# Reading a Tryptophan-Centred Binding Site, Change by Change

How does a small helical protein hold on to a surface that is greasy in one place and charged in the next? The target is a response regulator transcription factor from Eubacteriales, from a family of bacterial proteins that typically switch genes on or off in response to signals. The site studied here centres on an exposed tryptophan. Beside it, a strand and a glycine-containing loop offer backbone groups that can hydrogen-bond. Further out lie two arginines and a glutamate, whose charges call for partners of opposite sign.

Target sequence: MLFHPEKENPALHCSDLFLDTKKHVCQVNDTPISLTPTEFSILQILLENKGNVISGEALFHKIRKDEYYTKSSNTITVHIRRLREKLNDTLEHPKYIQTIWGVGYKIDEP

Starting binder, 69 residues: MLSRAEYKALLKRLIRRLKKRVKSEGKSDDELIAAMYRAASKKEKRRATIMMEEGGIDNKEFREILRAA

Computed backbone of the complex, before any changes:
Amino acid sequence: MLFHPEKENPALHCSDLFLDTKKHVCQVNDTPISLTPTEFSILQILLENKGNVISGEALFHKIRKDEYYTKSSNTITVHIRRLREKLNDTLEHPKYIQTIWGVGYKIDEP
Amino acid sequence: MLSRAEYKALLKRLIRRLKKRVKSEGKSDDELIAAMYRAASKKEKRRATIMMEEGGIDNKEFREILRAA
Repeated sequence: MLFHPEKENPALHCSDLFLDTKKHVCQVNDTPISLTPTEFSILQILLENKGNVISGEALFHKIRKDEYYTKSSNTITVHIRRLREKLNDTLEHPKYIQTIWGVGYKIDEP
Repeated sequence: MLSRAEYKALLKRLIRRLKKRVKSEGKSDDELIAAMYRAASKKEKRRATIMMEEGGIDNKEFREILRAA
């Protein structure tokens, strides 16, 4: 046992949604959720900026800096839709991601 | 099933409806969007977001449609 798990990485959360950026793990109510690297990056950015609206352009630019993610041809809108589906963040029962028309996306702290 | 153009048309019609519901005089685009968002029902918010996502309409294009509506 040579690693030191007691050091807290910045655990990002919103209600029952948890994102561990060191372990690259996403959980909803203790259930692991499989995200693509792009989906993970989007969720991380929104959680790091809780309460603030982040434009699709800003998300794209932040993700584009990571050479791995720049190979994606899908728009931010498509990634947000898939992310919502995976998080069961439906438009009938919204939980985490809000679309602010003409501006961008946000996650609020309850 | 619907084309991108069809989703844009549906969104434009919803935006027109919302613009009539709010007082647009003297508002910037940002102020108008905020007023429309507050005036929209949960169902209308859901429908607008669905049209954007299914039509591949980003927030920049939403503003273009807003100005054209």

Everything below, structures and binding outcomes alike, is computed rather than measured, and may be mistaken.

On the target, the tryptophan is Trp101, the backbone groups belong mainly to Thr99, Gly102 and Val103, and the charged residues are Arg81, Arg84 and Glu92. The binder meets them with four helices and the loops between. Each round alters the baseline, the best design so far, and a change is kept only if the predicted binding improves.

## Phe62 to Tyr

Phe62, on the binder's helix 4, packs against the target's Trp101 and Gly102. Is the Phe62 to Tyr variant an improvement over the baseline for binding the target?

No, it is a predicted step backward, and Phe62 stays. The model finds no dependable placement for Tyr62. Tyrosine keeps the ring but adds a hydroxyl, and that extra polarity may suit this greasy contact poorly.

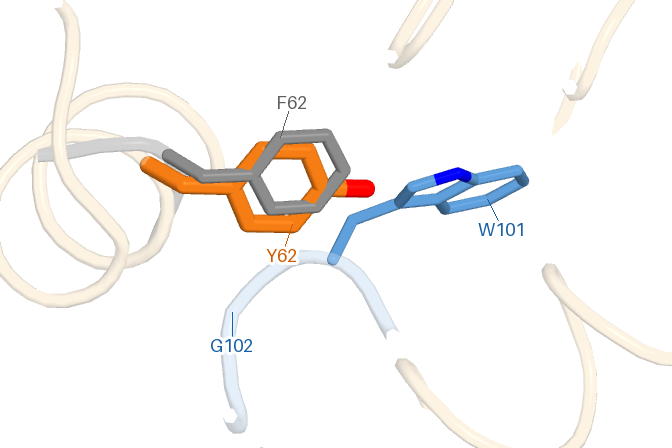
Close-up of Phe62 to Tyr, with the old side chain in gray, the new one in orange and the target's Trp101 and Gly102 in blue. Each close-up shows one of several predicted models, with close polar atoms joined by dashes; the text counts only contacts that most of the models share.

## Ile33 to Met, Lys45 to Asn, Glu53 to Phe

Ile33 on helix 2 and Lys45 on helix 3 both lie against Trp101. Glu53, also on helix 3, rests on the target's Thr77 and Arg81 and forms a salt bridge with Arg84. Is binding impaired by changing all three?

Yes, it is predicted to be impaired, so the baseline is unchanged. None of the new side chains settles into a trustworthy position. Phe53 has no charge to offer the arginines, which may contribute, but the three changes cannot be separated.

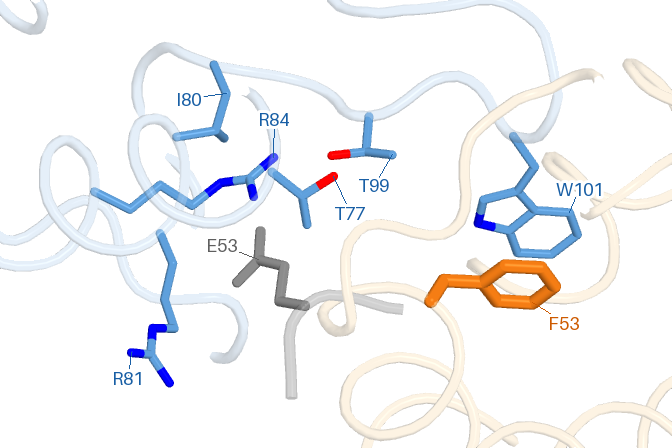
Close-up of Glu53 to Phe, laid onto the earlier design's pose, with the target's Thr77, Ile80, Arg81, Arg84, Thr99 and Trp101.

## Ala48 to Tyr

Ala48, on helix 3, touches Trp101 with only a small methyl group. Is binding to the target preserved in the Ala48 to Tyr variant?

It is preserved and, by prediction, improved, so Tyr48 joins the baseline. Tyr48 still packs on Trp101, while Phe62 loses its contact with Trp101 and Arg63 its contact with Gly102. The likely gain is a broad aromatic surface against the tryptophan, enough to outweigh those losses.

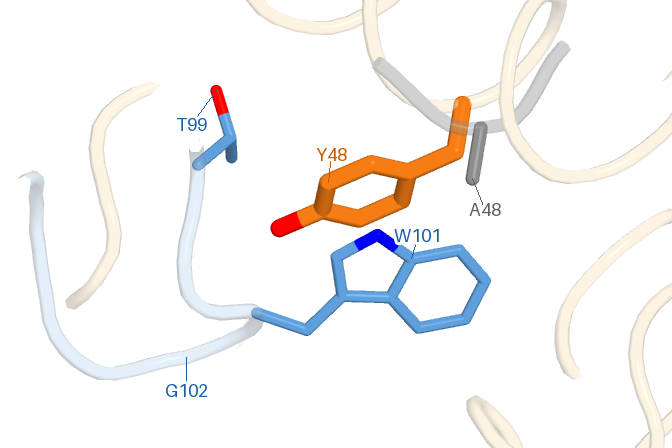
Close-up of Ala48 to Tyr, with the target's Thr99, Trp101 and Gly102.

## Glu53 to Asp

Glu53 now packs on Arg81 and keeps its salt bridge with Arg84. Aspartate carries the same charge on a side chain one carbon shorter. What happens to affinity for the target when it is introduced?

Predicted affinity falls sharply, and Glu53 stays. Asp53 has no reliable modelled position. Since the charge is unchanged, the shorter reach is the probable cause.

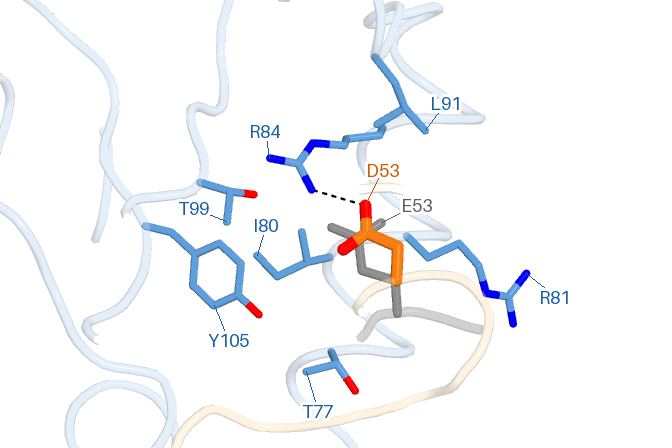
Close-up of Glu53 to Asp, with the target's Thr77, Ile80, Arg81, Arg84, Leu91, Thr99 and Tyr105.

## Tyr37 to Arg

Tyr37, on helix 2, packs on Trp101 in the current baseline. Does replacing it with arginine sacrifice binding strength?

Yes, a large loss of strength is predicted, and Tyr37 remains. The model cannot place Arg37 with any confidence. Arginine gives up the aromatic ring for a positive charge, probably a poor trade beside a tryptophan.

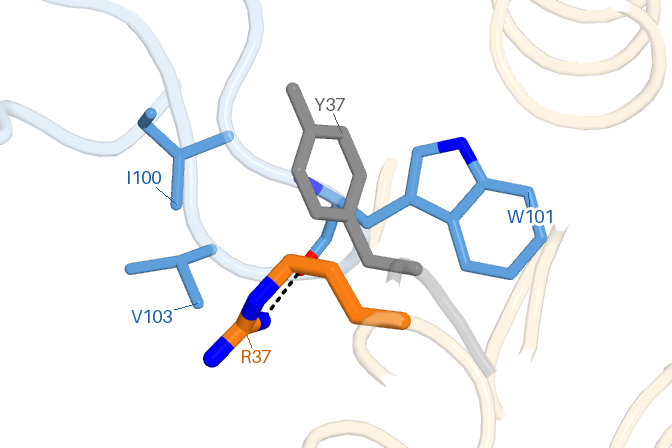
Close-up of Tyr37 to Arg, with the target's Ile100, Trp101 and Val103.

## Asn59 to Met

Asn59, on helix 4, uses its side chain to hydrogen-bond to the backbone of Gly102 and Val103, and it packs on Gly102. How is the thermodynamic favourability of binding affected by a change to methionine?

It is predicted to go down a long way, so Asn59 is retained. Met59 has no well-defined pose. Its nonpolar side chain cannot replace asparagine's hydrogen bonds, which is the likely reason.

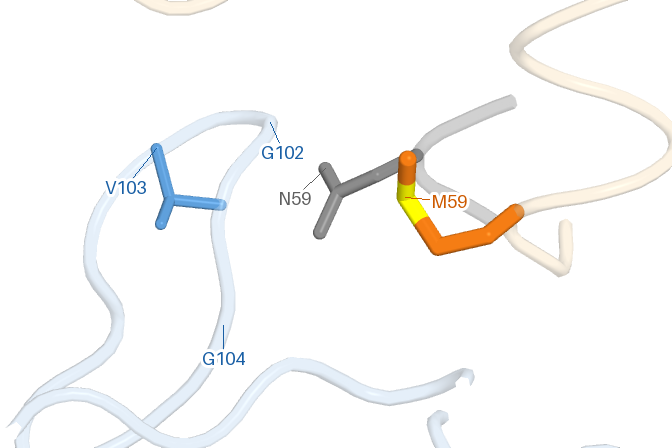
Close-up of Asn59 to Met, with the target's Gly102, Val103 and Gly104.

## Thr49 to Ala

Thr49, on helix 3, sits against the target's Leu91. Is the Thr49 to Ala variant an improvement over the baseline?

No, it is a large step backward by prediction, and Thr49 stays. Ala49 is left without a convincing placement. Alanine is smaller and lacks the hydroxyl, so it probably fills the spot less well.

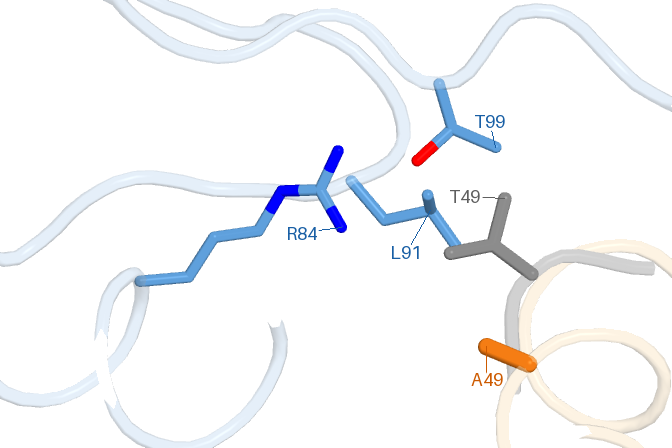
Close-up of Thr49 to Ala, with the target's Arg84, Leu91 and Thr99.

## Asn59 to Ser

Serine is polar, unlike methionine, but smaller than asparagine. Asn59 still hydrogen-bonds to the backbone of Gly102 and Val103 and packs on Gly102. Is binding impaired by Asn59 to Ser?

Yes, it is predicted to be weaker, though not by the large margin seen with methionine. Asn59 stays. Ser59 packs on Gly102 and Val103 and hydrogen-bonds to the backbone of Val103 and Gly104. Thr49 gains Thr99, while Met52 and Phe62 gain Trp101. The contacts do not readily explain the decline; the missing hydrogen bond to Gly102 is one candidate.

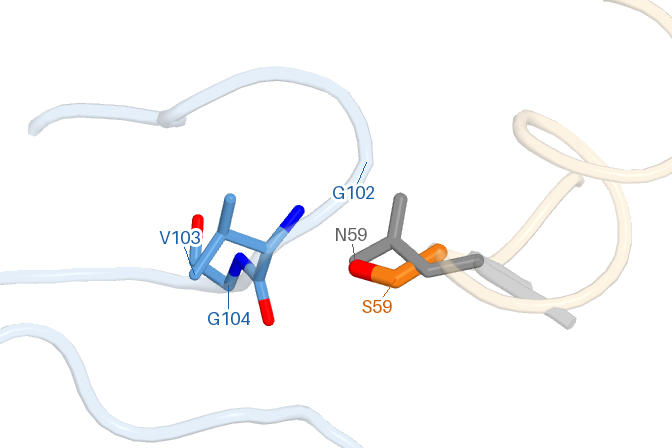
Close-up of Asn59 to Ser, with the target's Gly102, Val103 and Gly104.

## Arg4 to Met, Tyr48 to Arg, Glu53 to Asp

Arg4, on helix 1, only grazes the target's Asn74. Tyr48 packs on Trp101, and Glu53 packs on Arg81 and pairs with Arg84. Is binding preserved when all three change?

No, it is predicted to be greatly reduced, and the baseline stands. All three new side chains lack a dependable pose. Glu53 to Asp alone already brings a large predicted loss, so it may account for much of this one; the other two cannot be judged here.

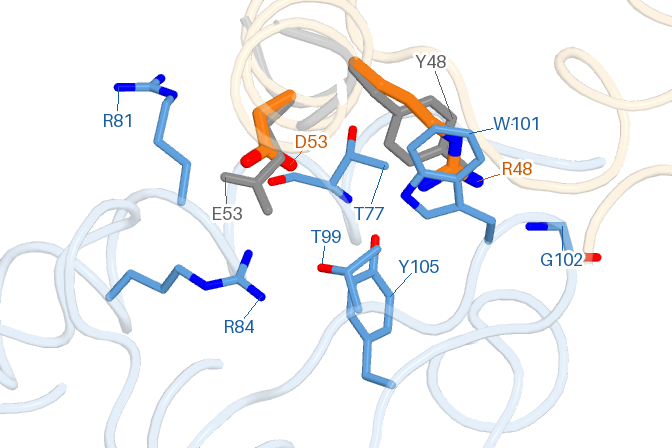
Close-up of Glu53 to Asp and Tyr48 to Arg, laid onto the earlier design's pose, with the target's Thr77, Arg81, Arg84, Thr99, Trp101, Gly102 and Tyr105.

## Leu18 to Val, Glu54 to Val, Ile57 to Trp

Leu18, on helix 1, packs on Trp101. Glu54, on helix 3, lightly meets Arg81, and Ile57, in the loop before helix 4, brushes Asn74 and Thr77. What happens to affinity when all three are replaced?

Predicted affinity falls, and none of the changes is kept. Val18 still reaches Trp101, Val54 still grazes Arg81, and Trp57 makes a hydrogen bond from its own backbone to Thr77. These contacts do not explain the loss. Removing Glu54's negative charge near Arg81 might matter, but nothing isolates it.

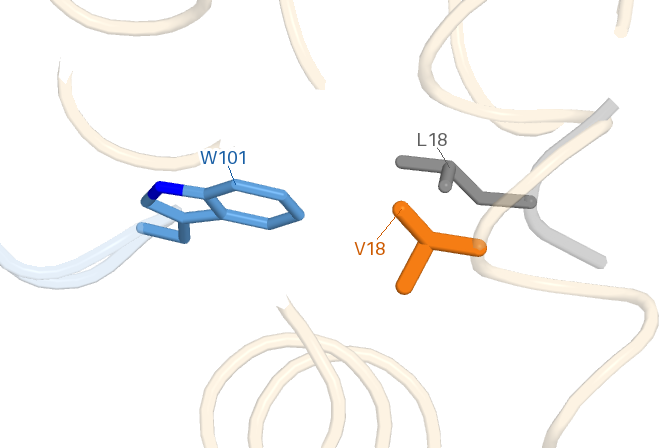
Close-up of Leu18 to Val, with the target's Trp101.

## Asn59 to Val

Asn59 holds the backbone of Gly102 and Val103 through its side chain and packs on Gly102. Does a change to valine sacrifice binding strength?

Yes, much of it, according to the prediction, so Asn59 stays. Val59 finds no secure position. Like methionine, valine has no side-chain group to make those hydrogen bonds, which probably explains the loss.

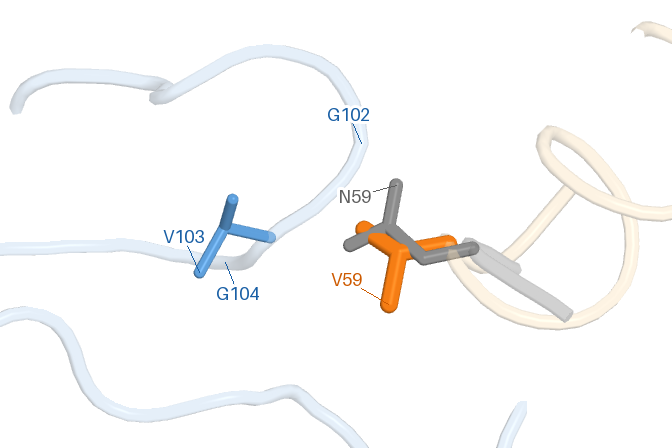
Close-up of Asn59 to Val, with the target's Gly102, Val103 and Gly104.

## Lys45 to Tyr, Met51 to Ile, Asp58 to Glu

Lys45 lies along Trp101. Met51, on helix 3, has no steady contact with the target, and Asp58, in the loop before helix 4, hydrogen-bonds to Ser72. How is the favourability of binding affected by the three changes together?

It is predicted to go up, and all three enter the baseline. Tyr45 packs on Trp101 and hydrogen-bonds to the backbone of Thr99. Glu58 packs on Thr75 and Ile76, and its side chain hydrogen-bonds to Thr75, Thr77 and the backbone of Ile76 and Thr77. Ile51 remains without a steady contact. Elsewhere, Tyr37 gains Ile100, and Thr49 packs on Thr99 and hydrogen-bonds to Trp101, while Ile33 loses Trp101. The added aromatic and polar contacts plausibly help, but the credit is shared.

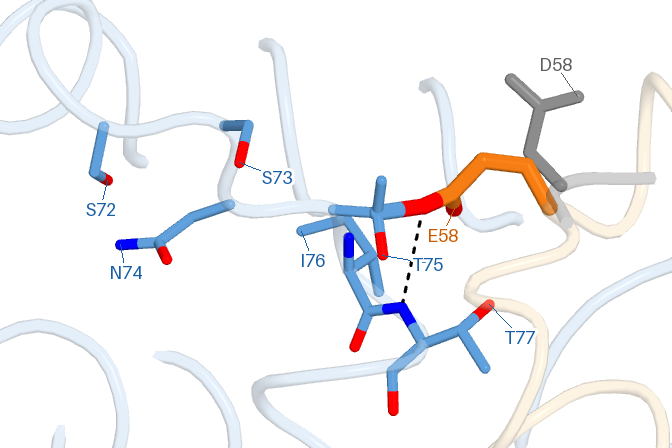
Close-up of Asp58 to Glu, with the target's Ser72, Ser73, Asn74, Thr75, Ile76 and Thr77.

## Ala40 to Leu

Ala40, in the loop between helices 2 and 3, makes a small contact with Trp101. Is the Ala40 to Leu variant an improvement over the baseline?

No, the prediction is a large step backward, and Ala40 stays. Leu40 cannot be placed reliably. Leucine is nonpolar too, so its extra bulk is the likelier problem.

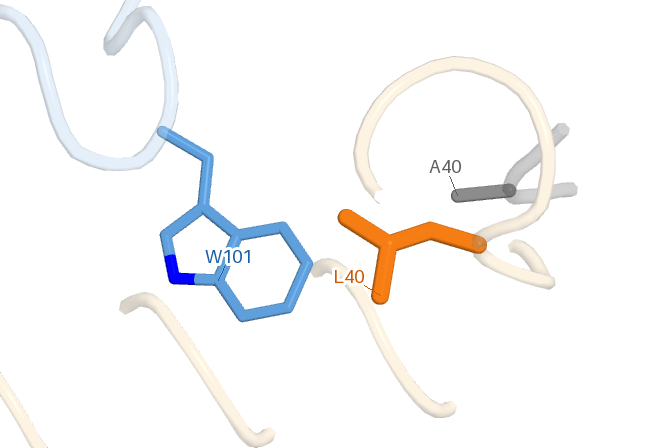
Close-up of Ala40 to Leu, with the target's Trp101.

## Gly56 to Thr

Gly56, in the loop after helix 3, passes close to Thr75 and Val78 with no side chain of its own. Is binding impaired by a change to threonine?

Yes, severely, in the model's estimate, and Gly56 is kept. Thr56 has no credible pose. The loop may have little room for a side chain here.

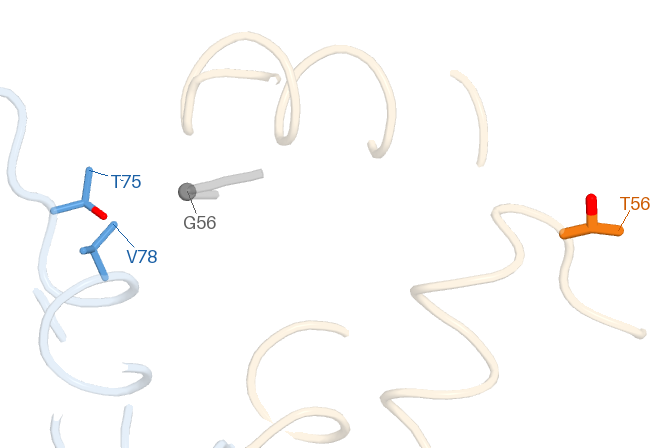
Close-up of Gly56 to Thr, laid onto the earlier design's pose, with the target's Thr75 and Val78.

## Ile50 to Arg

Ile50, on helix 3, packs on Leu91, next to the target's acidic Glu92. Is binding preserved when this nonpolar residue becomes arginine?

It is preserved and, by prediction, greatly improved, so Arg50 joins the baseline. Arg50 still packs on Leu91 and adds a salt bridge with Glu92. Pairing opposite charges without giving up the nonpolar contact is the probable source of the gain.

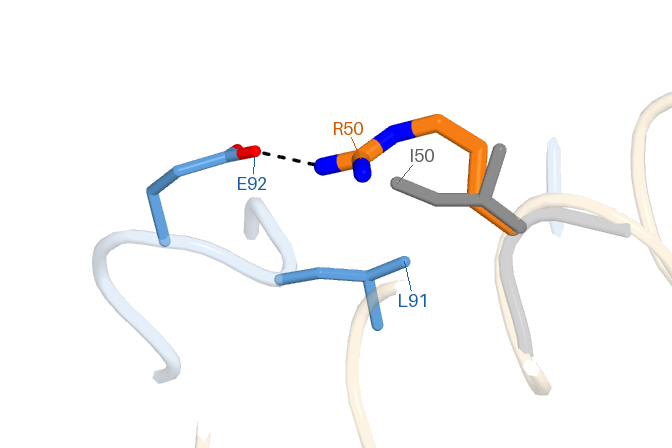
Close-up of Ile50 to Arg, with the target's Leu91 and Glu92.

## Tyr37 to Arg, Tyr45 to Leu, Arg46 to Lys

Tyr37 packs on Ile100 and Trp101, Tyr45 packs on Thr99 and Trp101, and each hydrogen-bonds to the backbone of Thr99. Arg46, on helix 3, packs on Leu91 and Glu92. What happens to affinity when all three change?

Predicted affinity falls steeply, and the baseline holds. Arg37 and Leu45 keep only Trp101. Lys46 packs on Glu92 and hydrogen-bonds to its backbone, but leaves Leu91. Ile15 and Met52 gain Trp101, while Ala40 loses it; Glu53 loses Arg81, and Arg63 its hydrogen bond to Gly102. Losing two aromatic rings and their hydrogen bonds probably hurts, though the shares are unknown.

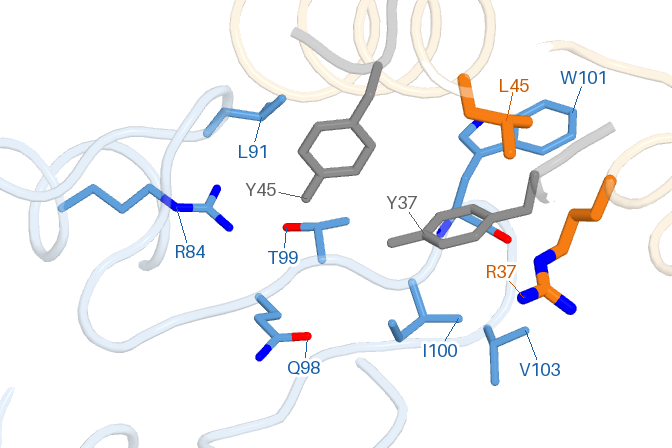
Close-up of Tyr37 to Arg and Tyr45 to Leu, with the target's Arg84, Leu91, Gln98, Thr99, Ile100, Trp101 and Val103.

## Glu53 to Asp, on the Newer Baseline

Glu53 now packs on Thr77 and Arg81 and pairs with Arg84. With its surroundings changed, does shortening it to aspartate still sacrifice binding strength?

Yes, some strength is predicted to be lost, and Glu53 stays. Asp53 keeps Arg81 and the salt bridge with Arg84 but no longer packs on Thr77, and Tyr37 loses its hydrogen bond to Thr99. The shorter side chain again seems the likeliest cause.

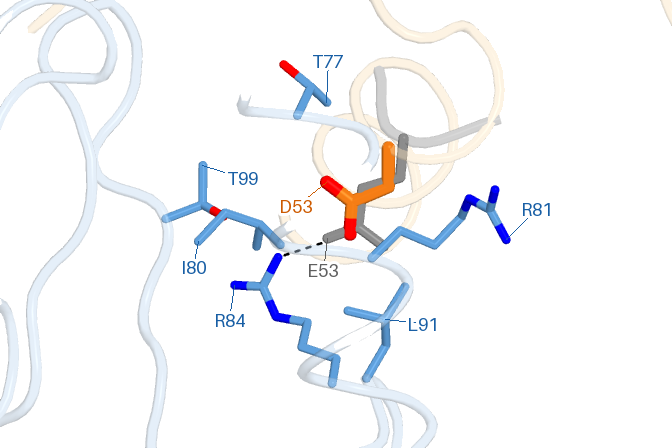
Close-up of Glu53 to Asp, with the target's Thr77, Ile80, Arg81, Arg84, Leu91 and Thr99.

## Phe62 to His

Phe62 packs on Trp101 and Gly102 again in this baseline. How is the favourability of binding affected by histidine, a smaller and more polar ring?

It is predicted to go down markedly, so Phe62 remains. His62 has no settled pose. As with tyrosine, added polarity is a plausible cause.

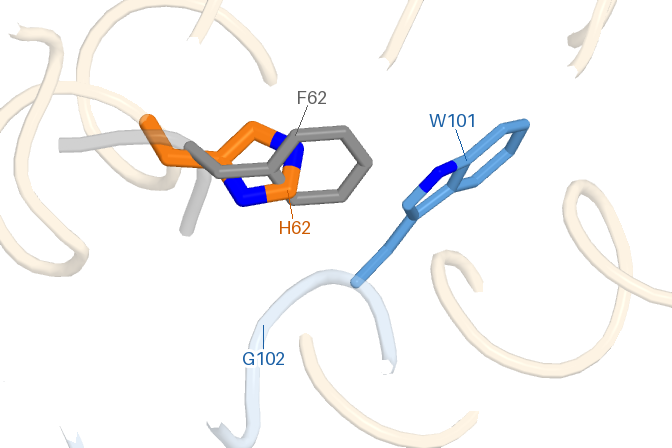
Close-up of Phe62 to His, with the target's Trp101 and Gly102.

## Gly56 to Phe

Gly56 skims Thr75, Thr77 and Val78. Is a large aromatic side chain here an improvement over the baseline?

No, it is predicted to be far worse, and glycine stays. Phe56 does pack on Val78, but Tyr37 loses its hydrogen bond to Thr99, Ile57 its backbone hydrogen bond to Thr77, and Glu58 its hydrogen bond to Thr75. The bulk probably disturbs the neighbouring contacts.

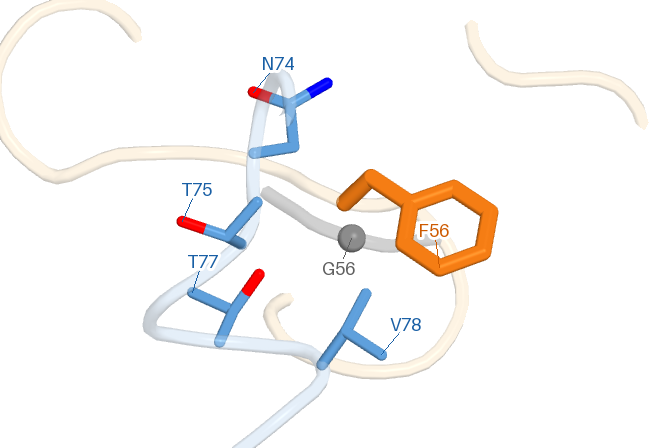
Close-up of Gly56 to Phe, with the target's Asn74, Thr75, Thr77 and Val78.

## The Resulting Design

The overall best is the baseline carrying Lys45 to Tyr, Ala48 to Tyr, Ile50 to Arg, Met51 to Ile and Asp58 to Glu. It is predicted to bind far better than the starting binder.

Final sequence: MLSRAEYKALLKRLIRRLKKRVKSEGKSDDELIAAMYRAASKKEYRRYTRIMEEGGIENKEFREILRAA

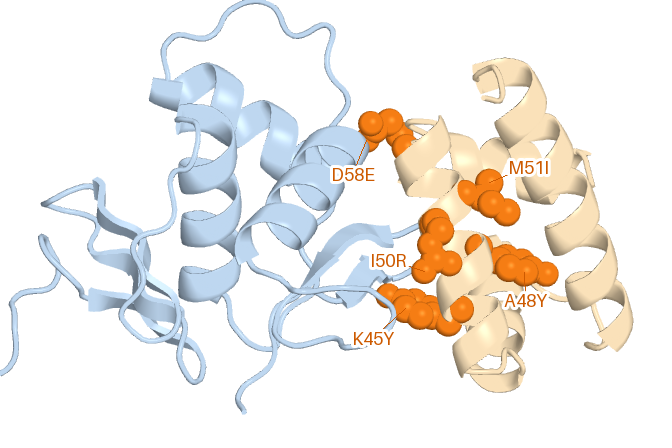
The whole final complex, with the target in pale blue, the binder in pale orange and the side chains that differ from the start as orange spheres.

## What This Target Wants from a Binder

The predictions favor surrounding Trp101 with aromatic and nonpolar side chains. Tyrosine at 48 is supported on its own, as is keeping Tyr37 rather than arginine. Tyrosine at 45 looks helpful but was only tested in company. Position 62 wants phenylalanine, since both more polar rings fare worse.

At the glycine-containing loop, Asn59 is the best of the four residues tried. Nonpolar replacements are predicted to cost most, and serine, though polar, still falls short.

Charges should match and reach. Arginine at 50 suits Glu92 while still covering Leu91. Glutamate at 53 suits Arg81 and Arg84, and aspartate falls short in both settings. Glutamate at 58 makes many contacts near Thr75 to Thr77, though its own share of the gain is unproven.

Small residues matter as well. The predictions favor threonine over alanine at 49, alanine over leucine at 40, and glycine at 56 over either side chain tried. What to avoid, then, is polarity at 62, bulk at 40 and 56, a shortened acid at 53, and the loss of asparagine at 59.